# Nanobody substitutions against an HTH cro/C1-type protein

The target is an HTH cro/C1-type domain-containing protein from Gammaproteobacteria.

Target sequence: MKGFFPVQCTTTLHKIGLLVKEARLRLSIRQVDLAEQADISLRAVRHIEAGNAEGVSLRDFMMALFTLGITDRVFQSLNEDPAFTSRFLDTAGDKRVRLPKSRSEDF

Starting nanobody, numbered sequentially along the chain: QVQLQESGGGLVQAGGSLRLSCAASGSNIYHLATGWYRQAPGKQRELVAVITGRLTRYADSVKGRFTISRDNAKNTVYLQMDSLRPEDTAVYYCNAINISGGYEDYWGQGTQVTVSS

Predicted complex (target, then binder):
């Protein structure tokens, strides 16, 4: 019996892989350059870009995105979530007078 | 619309230094991959340096002599050029790519750098 990996998950990893590859090529850098600067293996870079990232560690996945500067693009819904936007931007008069509860700090 | 304004070009003797600045408006440079390209007369435009997130990349011809940096508070990208050589003579263009969006390219008007022997 093989481990189940839904088509929706495979499709998502493929889309993220395309974003990673496009960003790298637009910046005129090689896969080996990304691997070195993200502190991940070349194999991990190749798996991510090909959409075969099911077995890539979350740490390596995030390092590739951060190094290219596309973390916000991939996880855009987090940036648009009202819970984060209203809590972190709720400062009147350039002072933070209503800090988010500890629940939002658990993120 | 993102607009880019270069400054800091000029004439300098070989071995000297210049610092180029590129002020961005219309978007926060945090959302951009920013960099410098150059084009010498009769040659194709070539990458000099790029900076995003934690990544920097330099053309082999400038490694160890040029340093790219950015100041998010000033929305400005810098290129520090040390140990300049006559072959560094070119028009230098600031470039930005909206990597948080649709990869829209933005270019400055260019600033001339001339390195005399």
């Amino acid at each position: 019996m093989k481990g189940f990996f839904p088509v929706q998950c495979t499709t998502t990893l493929h889309k993220i892989g395309l974003l990673v590859k496009e960003a790298r090529l637009r910046l005129s850098i090689r896969q080996v350059d990304l691997a070195e600067q993200a502190d991940i293996s070349l194999r991990a870079v190749r798996h991510i870009e090909a959409g075969n990232a099911e077995g890539v560690s979350l740490r390596d996945f995030m390092m590739a995105l951060f190094t290219l500067g596309i973390t916000d693009r991939v996880f855009q819904s987090l940036n648009e979530d009202p819970a984060f936007t209203s809590r972190f931007l709720d400062t009147a008069g350039d002072k933070r007078v209503r800090l988010p509860k500890s629940r939002s700090e658990d993120f | 619309q993102v607009q880019l304004q270069e400054s800091g070009g000029g004439l300098v003797q070989a071995g000297g230094s210049l610092r180029l600045s590129c002020a961005a408006s219309g978007s926060n440079i945090y959302h951009l991959a920013t960099g410098w390209y150059r084009q010498a007369p009769g040659k194709q435009r070539e990458l000099v340096a790029v900076i995003t997130g934690r990544l920097t990349r330099y053309a082999d011809s400038v490694k160890g002599r040029f340093t790219i940096s950015r100041d998010n508070a000033k929305n400005t990208v810098y290129l520090q050029m040390d140990s300049l050589r006559p072959e560094d003579t070119a028009v230098y263009y600031c470039n930005a790519i909206n990597i948080s969006g649709g990869y829209e390219d933005y270019w400055g008007q260019g600033t001339q750098v001339t390195v005399s022997s």

All structures and binding effects here are computed, and none has been tested experimentally.

## Y30E/I97V/S100T

The starting binder, our current lead, has no reliable pose, so Y30 in CDR1 and I97 and S100 in CDR3 have no known contacts. Is predicted binding stronger or weaker with Y30E/I97V/S100T?

Result: Weaker. The pose remains uncertain, leaving no contacts to explain why.

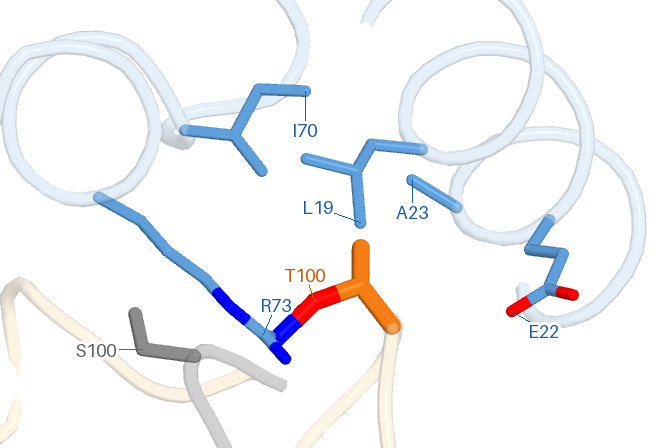
S100T near target L19, I70 and R73, old binder overlaid on the new pose; close-ups show old side chains gray, new ones orange and target residues blue. The close-ups each come from a single predicted structure, whose polar contacts are dashed; the text follows the consensus of the predictions, so the two can differ.

## Y103L

Binder Y103, in CDR3, also lacks known contacts. How would you characterise modelled binding with leucine here?

Result: Essentially unchanged. The pose is still unresolved, and tyrosine stays.

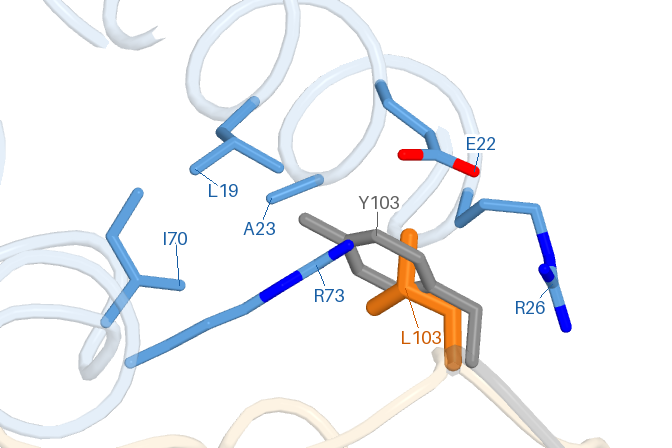
Y103L near target E22, A23 and R26.

## S100Y

Tyrosine replaces the binder's small S100, which has no established partner. True or false: this mutant is predicted to bind less well than the current lead.

Result: False; it binds better in the model and becomes the current lead. A pose emerges with Y100 against target D72 and R73, perhaps because the ring offers more surface than serine.

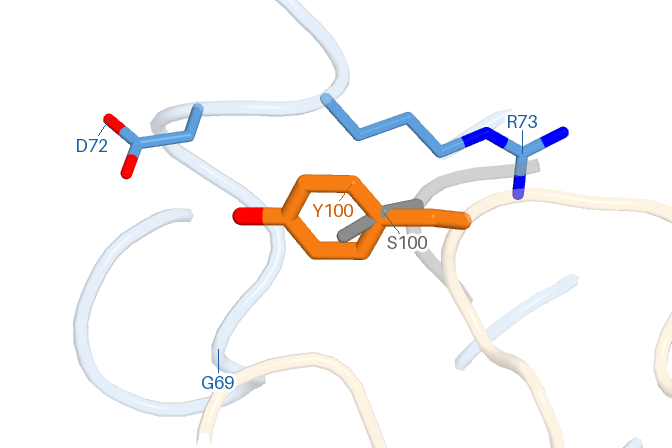
S100Y near target G69, D72 and R73.

## R54N

In CDR2, binder R54 hydrogen-bonds to the backbones of target Q37 and T67 and rests against F66 and T67. Is R54N a predicted upgrade?

Result: No, a downgrade. The pose becomes unreliable, suggesting that this version of the loop needs arginine's reach.

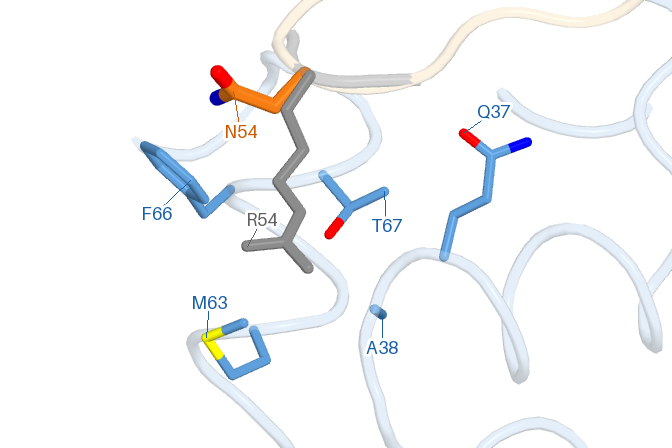
R54N near target Q37, F66 and T67.

## T56I/R57N/I97V

Binder T56's backbone hydrogen-bonds to target Q37, binder R57 bonds to target S28's backbone, and binder I97 grazes target L27. Is this mutant's computed binding stronger or weaker?

Result: Much weaker. No dependable pose survives, and the three effects cannot be separated here.

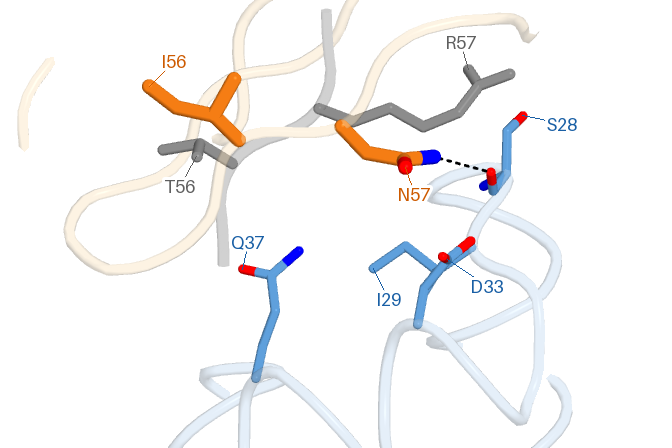
R57N and T56I near target S28, D33 and Q37.

## I97V

Alone, this substitution removes one carbon from binder I97, which only brushes target L27. What happens to predicted binding?

Result: It is severely impaired, and the pose is lost. So light a contact hardly explains this, but I97V could account for the previous mutant's drop.

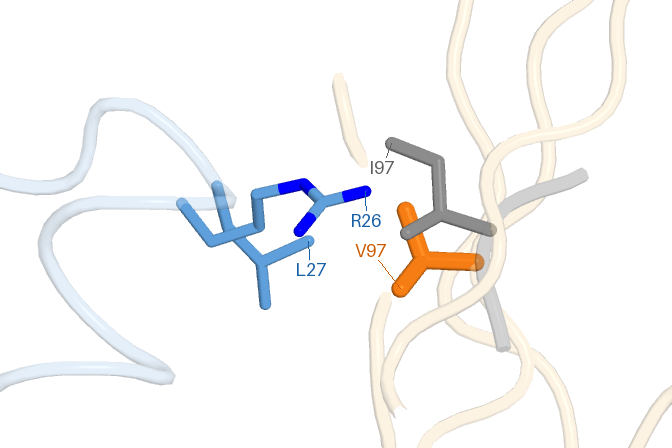
I97V near target R26 and L27.

## R54N/T56I/R57N

These CDR2 substitutions replace the binder residues that contact target Q37, F66, T67 and S28. True or false: modelled binding falls below the current lead's.

Result: False; it improves, and all three carry forward. Binder N54 bonds to target F66's backbone, I56 keeps the backbone bond to target Q37, and N57 touches target I29 and bonds to D33. The pose shifts, bringing framework Y37 and L47 against target S28. Since R54N alone hurts, the benefit probably depends on the combination.

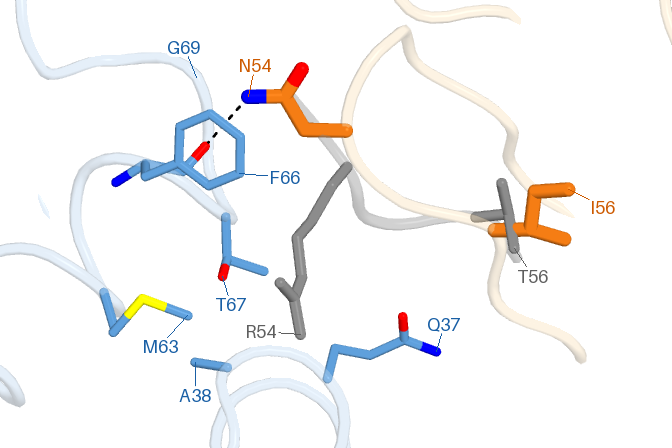
R54N and T56I near target Q37, F66 and T67.

## G53Q

Binder G53, in CDR2, makes no lasting target contact. Is glutamine an upgrade for predicted binding?

Result: Yes, and it joins the current lead. Q53 finds no steady partner, and binder N54 loses its bond to target F66, so contacts do not explain the gain.

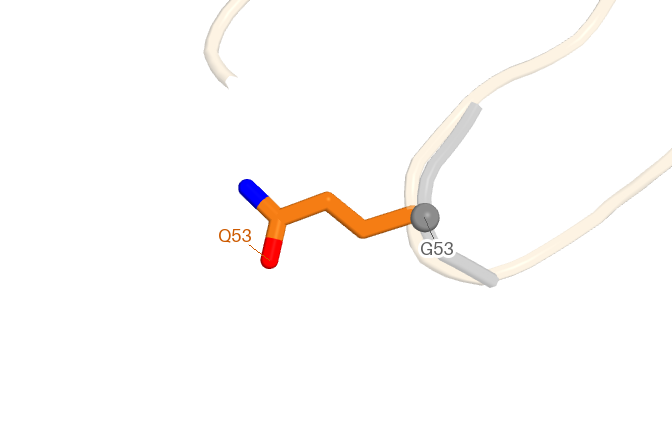
G53Q, with no target residue close enough to draw.

## I99T/Y100G/Y103L

Binder I99 grazes target L27, L68 and R73, and Y100 grazes target G69. Binder Y103 lies against target E22, A23, R26 and R73, hydrogen-bonding to both arginines. Should we expect stronger or weaker binding?

Result: Weaker. Binder T99 bonds to target G69's backbone, but G100 makes only glancing contact and L103 loses target R73. Removing two aromatic rings may cost more than the new bonds repay.

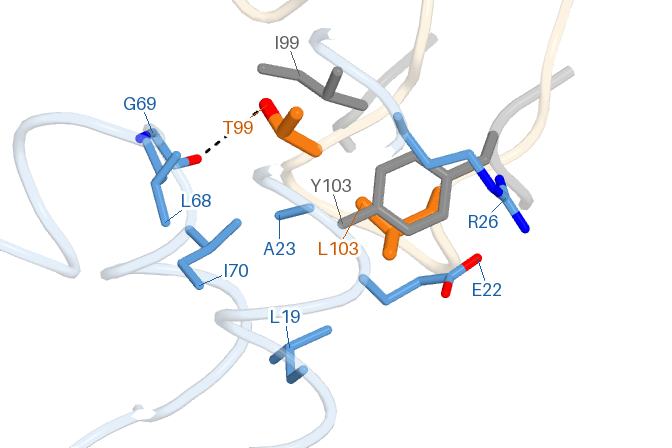
Y103L and I99T near target A23, R26 and G69.

## N98D/I99P/E104P

In CDR3, binder N98 and E104 have no steady partners, while I99 lightly touches target L27, L68 and R73. How would you describe this mutant's computed binding?

Result: Improved; it becomes the current lead. Binder D98 forms a salt bridge with target R73, and P99 nestles against target A23 and L27. P104 stays out of contact, and Y103 loses several interactions. Charge pairing and a stiffer loop plausibly contribute.

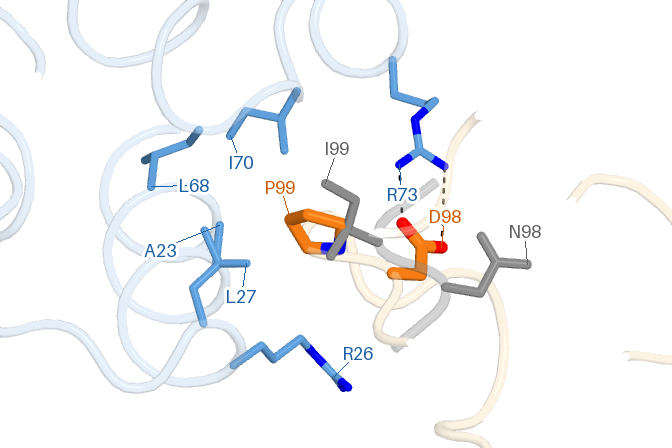
I99P and N98D near target A23, L27 and R73.

## P99T

Threonine replaces binder P99, whose ring meets target A23 and L27. True or false: predicted binding falls short of the current lead's.

Result: True. T99 keeps target L27 but loses A23. Proline's rigid, nonpolar ring probably suits this hydrophobic patch better.

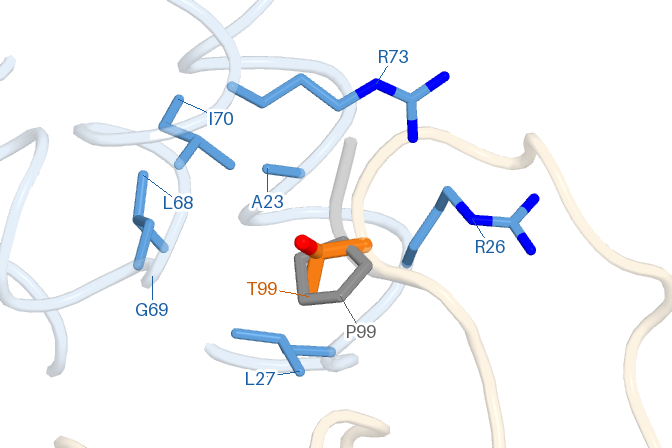
P99T near target A23 and L27.

## N54D/D98S/P99L

Binder N54 contacts target F66 and T67, D98 pairs with target R73, and P99 covers target A23 and L27. Is this mutant a modelled upgrade?

Result: No, a large downgrade. L99 retains both partners, but S98 trades the salt bridge for a backbone bond to target R26. Binder D54 cannot donate asparagine's hydrogen bond and keeps only its contact with target F66. Either loss could matter.

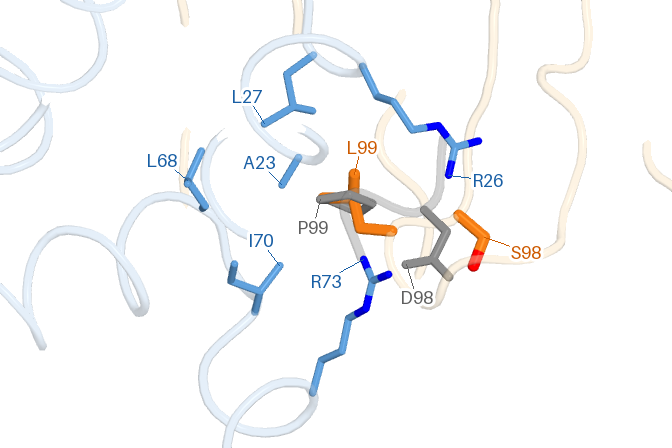
P99L and D98S near target A23, L27 and R73.

## I56N/I97W/Y100D

Binder I56 bonds through its backbone to target Q37, I97 leans on target R26, and Y100 now contacts target L19, I70 and R73. Is predicted binding stronger or weaker?

Result: Far weaker. The pose moves, N56 loses contact, and W97 reaches target L27 as well as R26. Binder D100 sits near the similarly negative target D72, so repulsion may contribute.

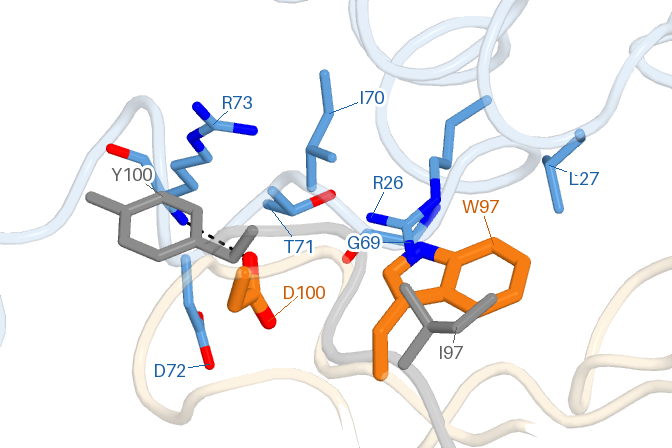
Y100D and I97W near target R26, L27 and D72, old binder overlaid on the new pose.

## N57Y/I97Q/P99E

Binder N57 touches target I29 and D33, I97 meets target R26, and P99 meets target A23 and L27. How does modelled binding respond?

Result: It is badly impaired, with no trustworthy pose. Charge beside the hydrophobic patch is one possible cause among three simultaneous changes.

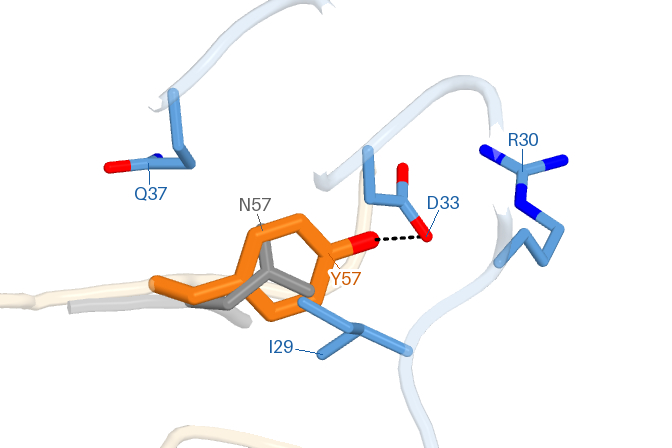
N57Y near target I29 and D33.

## D98Q

Neutral glutamine replaces binder D98, the salt-bridge partner of target R73. True or false: the mutant is expected to bind less well.

Result: True. Q98 makes a backbone bond to target R26 instead, and binder P99 loses target A23 and L27. The charge pair likely also positions the neighbouring loop.

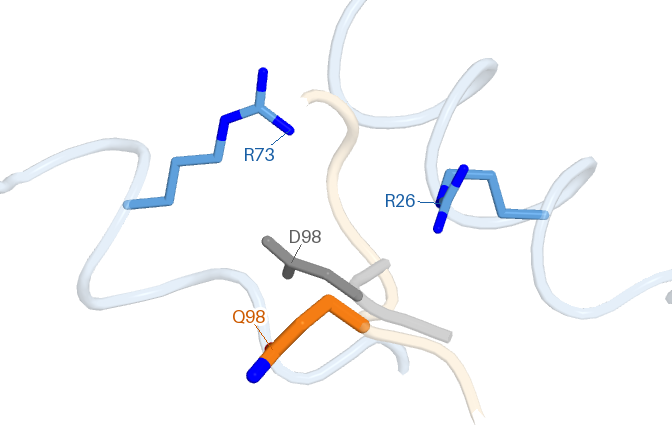
D98Q near target R26 and R73.

## N54R/I56L/N57D

Binder N54 contacts target F66 and T67, I56 bonds to target Q37, and N57 rests against target I29 and D33. Is this a predicted upgrade?

Result: No, a downgrade. R54 and L56 preserve the hydrogen bonds, but binder D57 sits close to target D33, making like-charge repulsion a plausible cause.

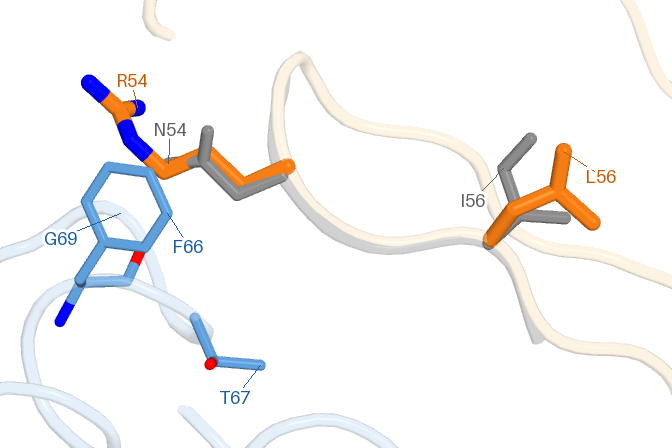
N54R and I56L near target F66, T67 and G69.

## N54W/I56Y/G101W

Aromatic rings replace binder N54 and I56, which bond to target F66 and Q37 respectively, and CDR3's G101, which skims target R26. Is computed binding stronger or weaker?

Result: Much weaker. W54 loses the hydrogen bond, Y56 keeps its own, and W101 makes only light contact. Binder D98's salt bridge and P99's contacts disappear, suggesting that added bulk displaces CDR3.

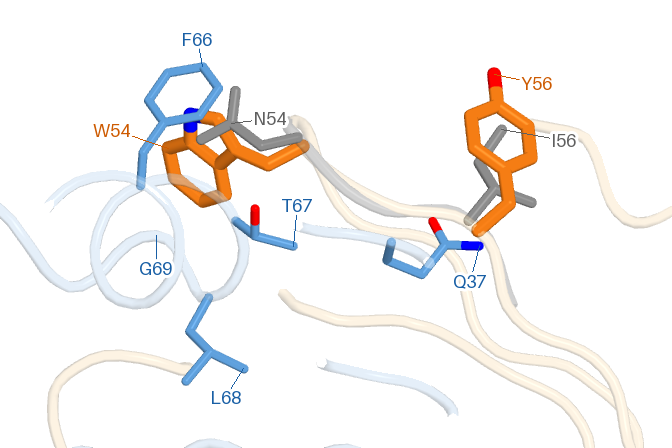
N54W and I56Y near target Q37, F66 and T67.

## H31S

Binder H31, in CDR1, has no persistent target contact. What does serine do to predicted binding?

Result: Little changes, probably because S31 also stays off the interface. Histidine is retained.

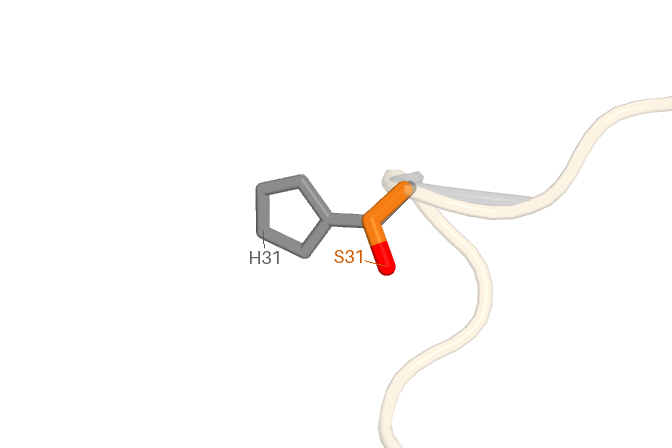
H31S, with no target residue within drawing distance.

## I97V

Binder I97 now rests on target R26 and is again shortened to valine. True or false: modelled binding drops below the current lead's.

Result: False; it is about equal, and isoleucine stays. V97 only brushes target R26, and binder P99 loses target A23. The interface's newer contacts may cushion a substitution that was costly earlier.

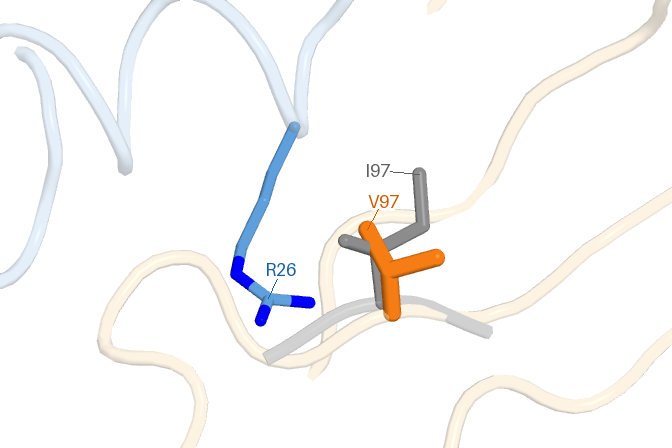
I97V near target R26.

## What the target favors

The best design carries G53Q/R54N/T56I/R57N/N98D/I99P/S100Y/E104P. It is predicted to bind far better than the start, with a moderately confident interface.

Final sequence: QVQLQESGGGLVQAGGSLRLSCAASGSNIYHLATGWYRQAPGKQRELVAVITQNLINYADSVKGRFTISRDNAKNTVYLQMDSLRPEDTAVYYCNAIDPYGGYPDYWGQGTQVTVSS

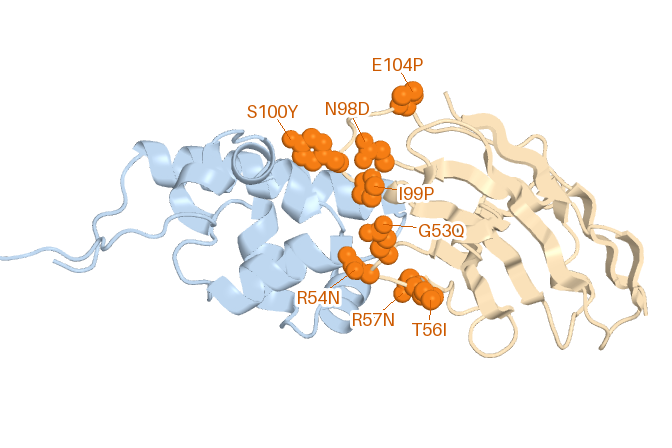
The final complex, target pale blue and binder pale orange, with changed side chains as orange spheres.

In CDR3, the predictions favor an acid at 98 for target R73, proline at 99 against target A23 and L27, and tyrosine at 100 against target L19, I70 and R73. Single substitutions support each choice. Isoleucine at 97, against target R26, is more dependable than valine.

In CDR2, they favor N54, I56 and N57 as a set, meeting target F66 and T67, Q37, and I29 and D33 respectively. Q53 helps for reasons the contacts leave open. Binder Y37 and L47 at target S28, and salt bridges from binder D60 and D105 to target R30 and R26, add support, though these positions are never varied.

The predictions discourage neutralising binder position 98 or putting threonine at 99. More tentatively, because the evidence comes from combined substitutions, they disfavor acids at 57 and 100, near target D33 and D72, and bulky rings introduced together at 54, 56 and 101.